Target, a zinc finger CHC2-type domain-containing protein from Bacteria (the sequence may be one domain of it): MGFDRRNLPDAVGYYESEGLKLTGRGKWRTTECKFHGGSDSMRINTDSGAFACMAGCGARGGDVLAYHMAQHGLEFVEAAKALGAWIDDGRPATQHKPTPLSPRQALEVLAVEANLVAIAAANVAHGVVLSQVDLSRVLTASGRITRLVEVFA

Starting binder, a minibinder of 89 residues: DEEDEEELEYLIFELLELAEEIDEEFGKSVAELLKRLMENGSDNIEYEFQKIVRKYFKKNPFSLEIFETMMELLQEIIRVFRRIRRRRR

Structure prediction before any mutation:
Amino acid sequence: MGFDRRNLPDAVGYYESEGLKLTGRGKWRTTECKFHGGSDSMRINTDSGAFACMAGCGARGGDVLAYHMAQHGLEFVEAAKALGAWIDDGRPATQHKPTPLSPRQALEVLAVEANLVAIAAANVAHGVVLSQVDLSRVLTASGRITRLVEVFA
Amino acid sequence: DEEDEEELEYLIFELLELAEEIDEEFGKSVAELLKRLMENGSDNIEYEFQKIVRKYFKKNPFSLEIFETMMELLQEIIRVFRRIRRRRR
């Protein structure tokens, strides 16, 4: 037995049960971000339960399970159990430690950060004004790239 | 082991849900990429995903936060997939 997505709670009901007031119309709604305290920076997909903070605090995920994991500091199986979507068979969880960053992993990080900057540039070329949040994220990308140089200096 | 396979399936679903919300054809491209991962175990999956994204944002605005979310999900998928493969060796 294991994870059963059909047992996940309804997205709107779940987020309201977490104390969020969903505003707006359509599939994507607006609410506060409890992760950094923003009053209207969180976007919620009412069909899937996907969420993303537009203020750049890093809070994001693809469904209510991901939100529950992030909000309550729970791992996958724990959150699935709390939401009624998992049956525990008693097996212990596997524990992972972070590994040191290899040159290949550093290049993979660099590629992601470079693509993020490219997206921002393309948005500007399409006539989109960068928000302060997007600019801050671009500056963070620059800082991460600089730190990668320091790791290998 | 069974928990890892359930986690992998969940992460794949989560990524595909986000990709499909952006654009149906974009979602199909991501689904095909994930199929190649499961069949071939390619080390170039992140690169190929970023190529799919680059093709899309050349013509359409794209959320930086959604891009970062999808990259995080893909990286988790790869980590869990590799963990499963190591146990089978």

Every structure and every outcome below is computed by a structure prediction model; none has been tested in the laboratory.

### Trial 1: Met71 to Ile, Gln75 to Val

My supervisor asked me to check this, so I would be grateful for your help: is the variant with Met71 to Ile and Gln75 to Val predicted to be a better binder than the baseline, here the starting design? Both residues sit on the binder's helix 4. Met71 packs against the target's Val112, and Gln75 only grazes it.

No, it's predicted to be a poorer binder, so the starting design stays the baseline. The model finds no trustworthy placement for the variant, so its new contacts can't be read. Isoleucine is shorter than methionine and may reach Val112 less well, but the two mutations are not separated.

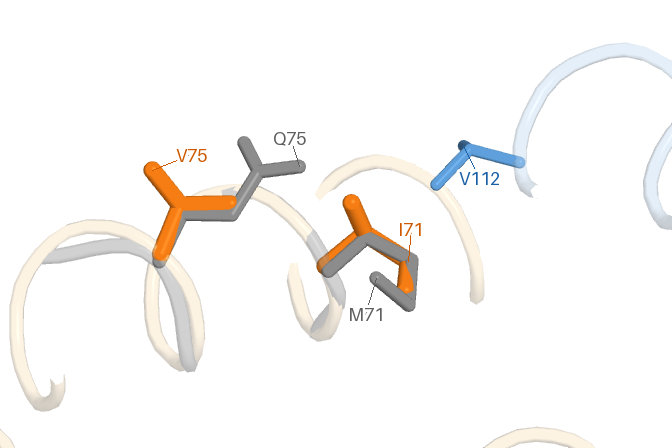
Met71 to Ile and Gln75 to Val, with the variant laid onto the earlier design's pose: old side chains are gray, new ones orange, and the target's Val112 blue. Dashes in these pictures mark polar contacts in a single prediction; some don't hold up in repeat predictions, and the text doesn't count them.

### Trial 2: Glu3 to Trp, Tyr10 to Val, Phe13 to Glu

Do Glu3 to Trp, Tyr10 to Val and Phe13 to Glu together undermine what the baseline is predicted to do well against the target? All three residues are on the binder's helix 1, and none holds a steady contact with the target.

No, the variant is predicted to keep pace, and the baseline is unchanged. Trp3, Val10 and Glu13 make no steady target contact either. Large swaps in size and charge probably matter little here because these side chains don't meet the target.

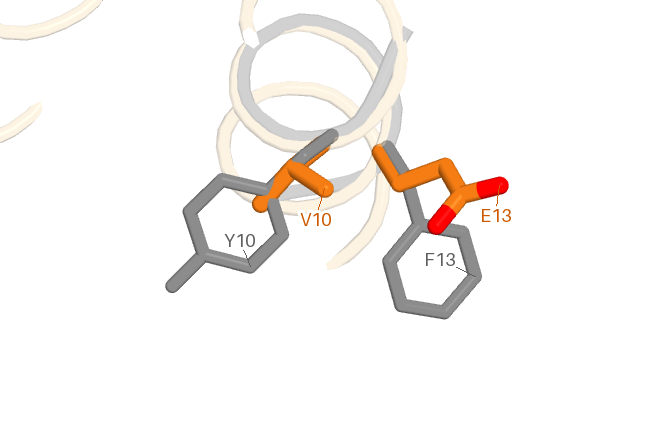
Tyr10 to Val and Phe13 to Glu, with the old binder laid onto the new pose; no target residue is close enough to be drawn.

### Trial 3: Phe13 to Asn, Arg54 to Trp

Tag the variant with Phe13 to Asn and Arg54 to Trp with one of: better, worse, tie. Phe13, on helix 1, has no steady target contact. Arg54, on helix 3, hydrogen-bonds to the target's Asn115.

Worse, and by a wide predicted margin; the starting design remains the baseline. No reliable pose emerges. The likelier culprit is position 54, since another mutation at Phe13 was part of a neutral variant: tryptophan is bulky and uncharged, and may not replace arginine's polar contact with Asn115.

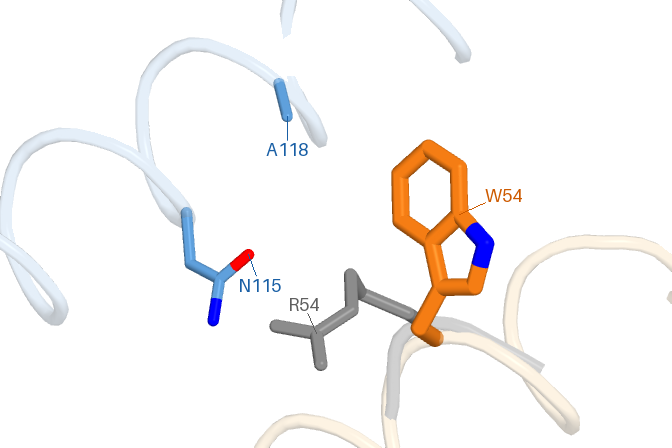
Arg54 to Trp, with the variant laid onto the earlier design's pose and the target's Asn115 and Ala118 drawn.

### Trial 4: Phe67 to Tyr, Glu68 to Asp

Should Phe67 to Tyr with Glu68 to Asp be considered a gain-of-binding variant? Both residues are on helix 4. Phe67 packs against the target's Asn115, Leu116 and Ile119, while Glu68 forms a salt bridge with the target's Arg137.

Yes, it is predicted to gain binding, and by a large step. Both mutations are carried forward in the new baseline. Tyr67 still packs on Leu116 and Ile119, and its side chain now hydrogen-bonds to the backbone of Val112. Asp68 keeps the salt bridge with Arg137. The added hydroxyl probably helps, though the pose also shifts and neither mutation was tried alone.

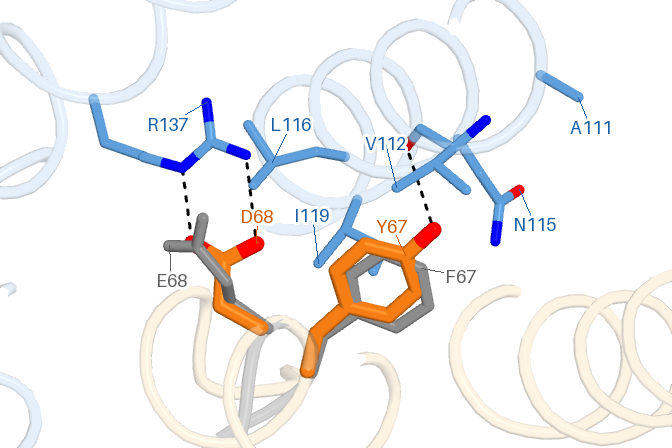
Phe67 to Tyr and Glu68 to Asp, with the old binder laid onto the new pose and the target's Ala111, Val112, Asn115, Leu116, Ile119 and Arg137 drawn.

### Trial 5: Asn44 to Trp, Lys58 to Leu, Asp68 to Gln

I've been asked to check another one: is the variant with Asn44 to Trp, Lys58 to Leu and Asp68 to Gln predicted to be a better binder than the baseline? Asn44, in a loop, has no steady target contact. Lys58, on helix 3, lightly touches the target's His126. Asp68, on helix 4, holds the salt bridge with Arg137.

No, it's predicted to be a much poorer binder, and the baseline stands. The model can't place this variant with confidence. Glutamine has no charge to pair with Arg137, which may be part of the problem, but the three mutations can't be told apart.

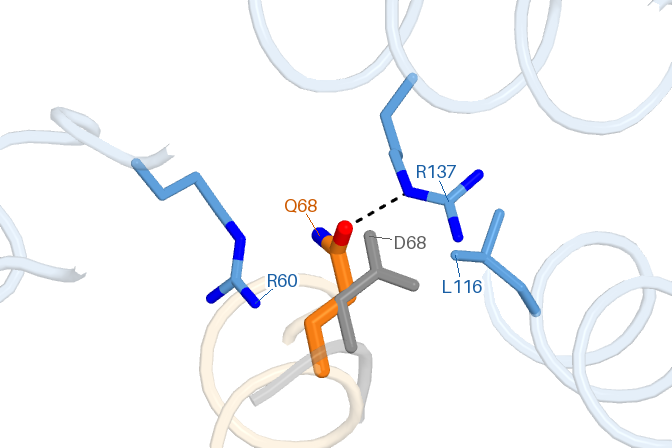
Asp68 to Gln, with the target's Arg60, Leu116 and Arg137 drawn.

### Trial 6: Glu6 to Gln, Tyr47 to Phe, Glu65 to Lys

Do Glu6 to Gln, Tyr47 to Phe and Glu65 to Lys undermine the baseline's predicted grip on the target? Glu6 on helix 1 and Tyr47 on helix 3 have no steady target contact. Glu65, on helix 4, brushes the target's Val133.

No, the variant is predicted to keep pace, and the baseline does not change. The pose shifts, yet none of the three new side chains settles against the target. Little contact was there to lose, which fits a neutral result.

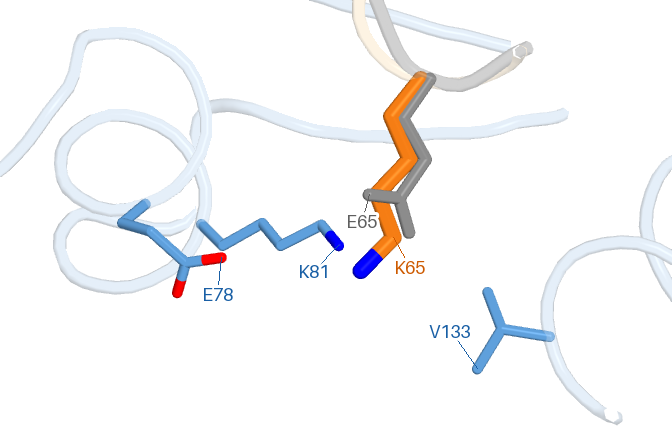
Glu65 to Lys, with the old binder laid onto the new pose and the target's Glu78, Lys81 and Val133 drawn.

### Trial 7: Glu3 to Tyr, Glu72 to Leu

Tag the variant with Glu3 to Tyr and Glu72 to Leu: better, worse or tie? Glu3, on helix 1, has no steady target contact. Glu72, on helix 4, forms a salt bridge with the target's Arg60.

Tie, by prediction, so the baseline stays. Tyr3 and Leu72 make no steady target contact, and the pose shifts. The salt bridge with Arg60 is gone at no visible cost, which suggests that it contributes little.

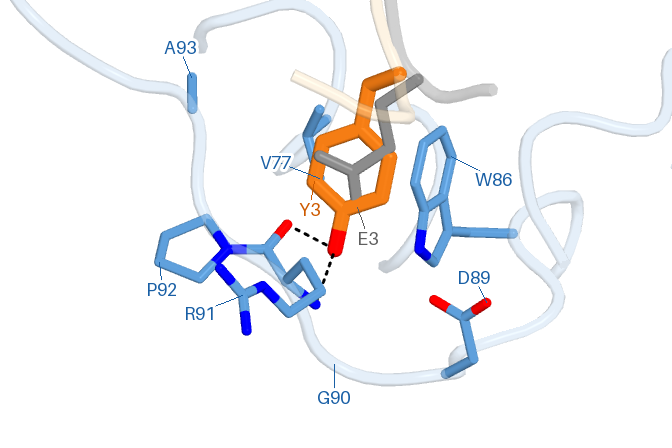
Glu3 to Tyr, with the old binder laid onto the new pose and the target's Val77, Trp86, Asp89, Gly90, Arg91, Pro92 and Ala93 drawn.

### Trial 8: Glu7 to Arg, Leu11 to Asp

Should Glu7 to Arg with Leu11 to Asp be considered a gain-of-binding variant? Both residues are on helix 1. Glu7 forms a salt bridge with the target's Lys27, and Leu11 packs on the target's Trp28.

No, binding is predicted to be neutral, and the baseline is kept. Arg7 and Asp11 hold no steady contact with the target, and the pose shifts. An arginine would repel Lys27 and an aspartate suits Trp28 poorly, so the lost contacts make sense; the unchanged outcome suggests that this edge of the interface is secondary.

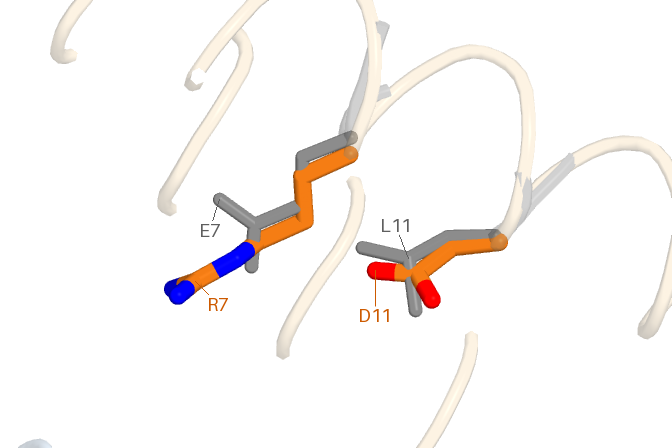
Glu7 to Arg and Leu11 to Asp, with the old binder laid onto the new pose; no target residue is close enough to be drawn.

### Trial 9: Leu64 to Ala, Tyr67 to Ala, Glu72 to Asp

Help me with one more check: is the variant with Leu64 to Ala, Tyr67 to Ala and Glu72 to Asp predicted to be a better binder than the baseline? All three are on helix 4. Leu64 packs on the target's Leu116, Ile119, Ala120 and Asp134. Tyr67 packs on Leu116 and Ile119 and hydrogen-bonds to the backbone of Val112. Glu72 pairs with Arg60.

No, it's predicted to be a far poorer binder, and the baseline holds. No dependable pose is found. Alanine is too small to fill the space of leucine or tyrosine, so the two truncations probably strip away much of the packing on Leu116 and Ile119.

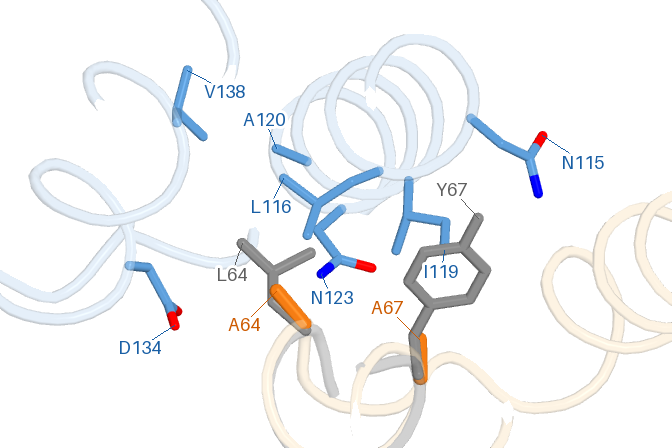
Leu64 to Ala and Tyr67 to Ala, with the variant laid onto the earlier design's pose and the target's Asn115, Leu116, Ile119, Ala120, Asn123, Asp134 and Val138 drawn.

### Trial 10: Glu46 to Ile, Gln50 to Val, Thr69 to Glu

Do Glu46 to Ile, Gln50 to Val and Thr69 to Glu undermine what the baseline is predicted to do well? On helix 3, Glu46 lightly touches the target's Val112, and Gln50 lightly touches Ala111, Val112 and Asn115. On helix 4, Thr69 packs on the target's Met54.

No, the variant is predicted to build on it, with a plain gain. All three mutations join the baseline. Val50 now packs on Asn115, Ile46 touches Glu108 and Val112 lightly, and Glu69 loses the contact with Met54. Nearby, the unchanged Val53 packs on Ile119 and Phe57 on Asn115. More nonpolar surface on helix 3 probably helps, but the three mutations share the credit.

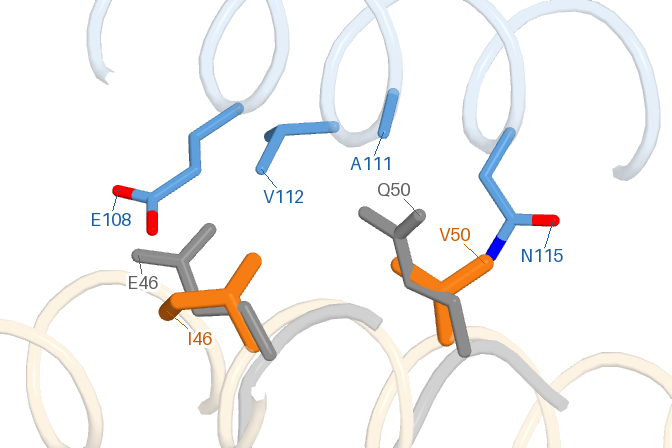
Gln50 to Val and Glu46 to Ile, with the target's Glu108, Ala111, Val112 and Asn115 drawn.

### Trial 11: Ile46 to His, Pro61 to Gln

Better, worse or tie: how would you tag the variant with Ile46 to His and Pro61 to Gln? Ile46, on helix 3, lightly touches the target's Glu108 and Val112. Pro61, in the loop before helix 4, packs on His126 and Val128.

Worse, by a large predicted margin, so the baseline remains. His46 has no steady target contact, and Gln61 keeps Val128 but loses His126. The pose shifts and Phe57 no longer packs on Asn115, although the backbone of Lys58 gains a hydrogen bond to His126. Both mutations swap a nonpolar side chain for a polar one, a likely drawback here, but their effects can't be separated.

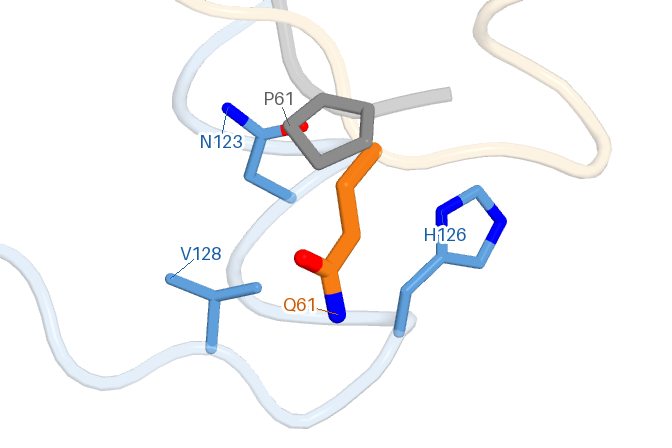
Pro61 to Gln, with the target's Asn123, His126 and Val128 drawn.

### Trial 12: Asp43 to Glu, Leu64 to Ile

Should Asp43 to Glu with Leu64 to Ile be considered a gain-of-binding variant? Asp43, in a loop, hydrogen-bonds through its backbone to the target's Arg104. Leu64, on helix 4, packs on Leu116, Ile119, Ala120 and Asp134.

No, it is predicted to lose binding heavily, and the baseline is retained. Glu43 only grazes Arg104. Ile64 keeps Leu116, Ala120 and Asp134 and adds Arg137, but loses Ile119. Phe57 also loses its packing on Asn115 and its backbone hydrogen bond to His126. Isoleucine's different shape may fit less well, though these contacts don't show which mutation does the harm.

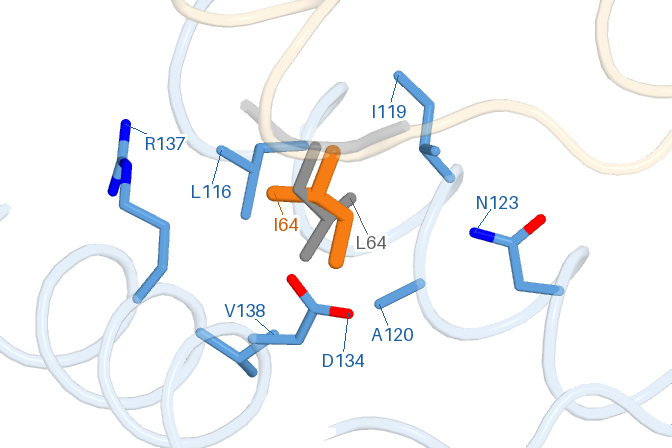
Leu64 to Ile, with the target's Leu116, Ile119, Ala120, Asn123, Asp134, Arg137 and Val138 drawn.

### Trial 13: Tyr10 to Glu, Pro61 to Arg

Could you help me settle this: is the variant with Tyr10 to Glu and Pro61 to Arg predicted to be a better binder than the baseline? Tyr10, on helix 1, has no steady target contact. Pro61 packs on the target's His126 and Val128.

No, it's predicted to be a poorer binder, and the baseline stays put. Glu10 is as idle as Tyr10 was, while Arg61 makes no steady contact at all. The pose shifts, and Phe57 loses Asn115 and its backbone hydrogen bond to His126. Losing proline's nonpolar packing is the likelier cause.

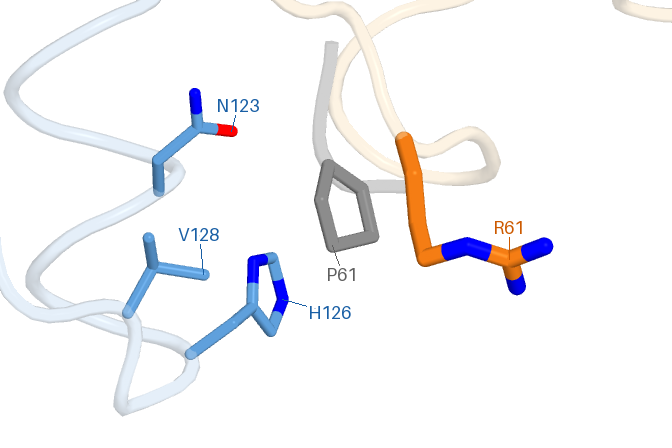
Pro61 to Arg, with the target's Asn123, His126 and Val128 drawn.

### Trial 14: Leu11 to Arg, Tyr67 to Phe, Glu69 to Gln

Do Leu11 to Arg, Tyr67 to Phe and Glu69 to Gln undermine the baseline's predicted strengths? Leu11 on helix 1 and Glu69 on helix 4 have no steady target contact in this baseline. Tyr67 packs on Asn115, Leu116 and Ile119 and hydrogen-bonds to the backbone of Val112.

Yes, the variant is predicted to undermine them, and the baseline is unchanged. Phe67 packs on Val112, Leu116 and Ile119 but has no hydroxyl for the hydrogen bond. Arg11 and Gln69 stay clear of the target. The pose shifts, and Val53 and Phe57 lose their packing on Ile119 and Asn115. The missing hydroxyl is a probable contributor, not a proven one.

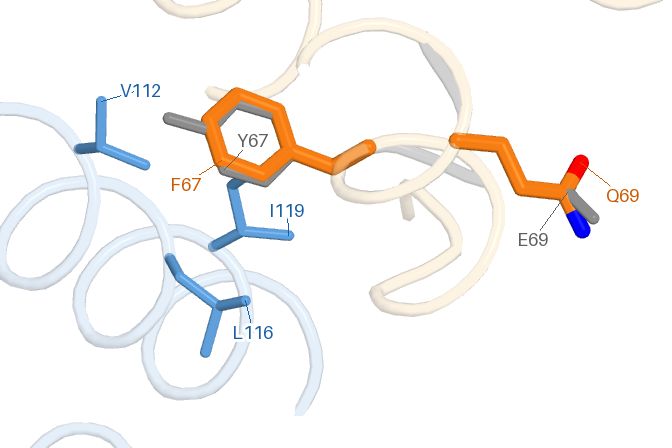
Tyr67 to Phe and Glu69 to Gln, with the old binder laid onto the new pose and the target's Val112, Leu116 and Ile119 drawn.

### Trial 15: Glu14 to Leu, Tyr47 to Phe, Glu65 to Lys

Tag the variant with Glu14 to Leu, Tyr47 to Phe and Glu65 to Lys as better, worse or tie. Glu14 on helix 1 and Tyr47 on helix 3 have no steady target contact. Glu65, on helix 4, sits near the target's Asp134, which carries the same charge.

Better, by a plain predicted margin, and all three mutations enter the baseline. Phe47 now packs on Leu107, Glu108 and Ala111, while Leu14 and Lys65 make no steady contact. The new nonpolar packing and the removal of a like-charge pair probably help. Yet the same mutations at 47 and 65 were neutral in an earlier baseline alongside Glu6 to Gln, so the context or Leu14 may matter too.

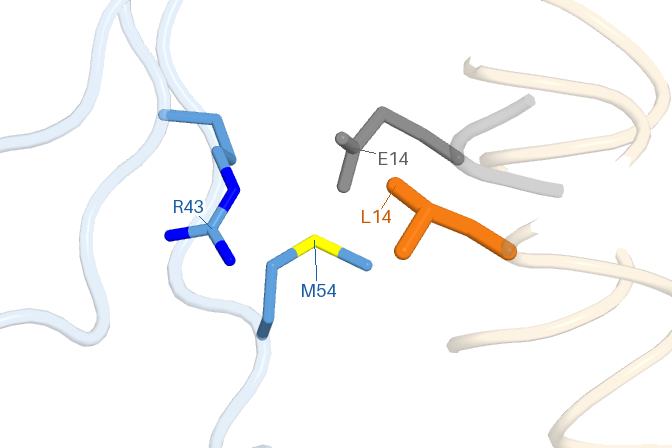
Glu14 to Leu, with the target's Arg43 and Met54 drawn.

### Trial 16: Asp1 to Ser, Leu73 to Ile

Should Asp1 to Ser with Leu73 to Ile be considered a gain-of-binding variant? Asp1, at the start of the chain, and Leu73, on helix 4, have no steady target contact.

No, binding is predicted to be neutral, so the baseline is kept. Ser1 and Ile73 make no steady contact either, which fits the lack of change.

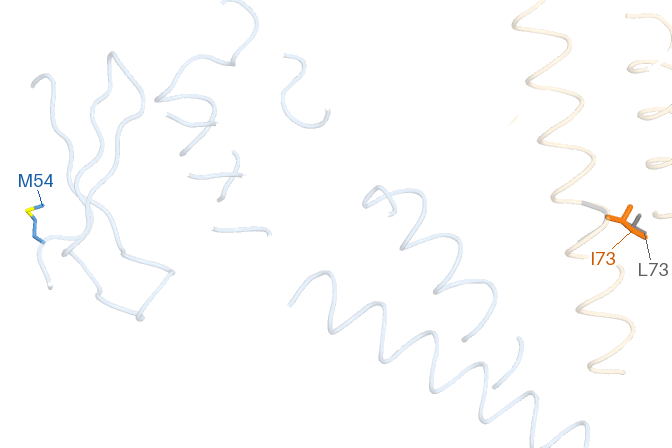
Leu73 to Ile, with the target's Met54 drawn.

### The design that stands at the end

The best design is the variant from Trial 15, which carries the mutations of Trials 4, 10 and 15. It is predicted to bind far better than the starting design, and its modelled interface is confident.

Final binder: DEEDEEELEYLIFLLLELAEEIDEEFGKSVAELLKRLMENGSDNIIFEFVKIVRKYFKKNPFSLKIYDEMMELLQEIIRVFRRIRRRRR

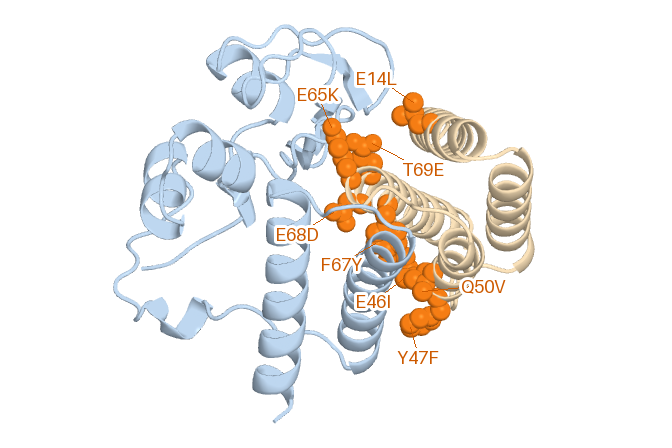
The whole final complex, with the target pale blue, the binder pale orange, and the side chains that differ from the start shown as orange spheres.

### What this target wants from a binder

The predictions favor a nonpolar core from helices 3 and 4, laid against the target's helical surface around Val112, Asn115, Leu116 and Ile119. Leucine looks best at 64: alanine and isoleucine both appear in much weaker variants, though always with other mutations. Position 67 seems to want tyrosine, whose ring packs while its hydroxyl reaches the backbone of Val112; the variants with phenylalanine or alanine there fall behind. Methionine at 71 is the safer choice against Val112.

On helix 3, nonpolar side chains at 46, 47 and 50 accompany the later gains, but always as part of a group. Proline at 61 is worth keeping beside His126 and Val128, since both variants with a polar replacement do worse. Position 68 favors an acid facing Arg137: glutamate and aspartate both form the salt bridge, and the variant with uncharged glutamine does far worse.

Helix 1 is more forgiving, as are the salt bridges to Lys27 and Arg60, whose loss costs nothing visible. What to avoid, on these predictions, is shrinking the side chains at 64 and 67, or putting polar ones at 46 and 61.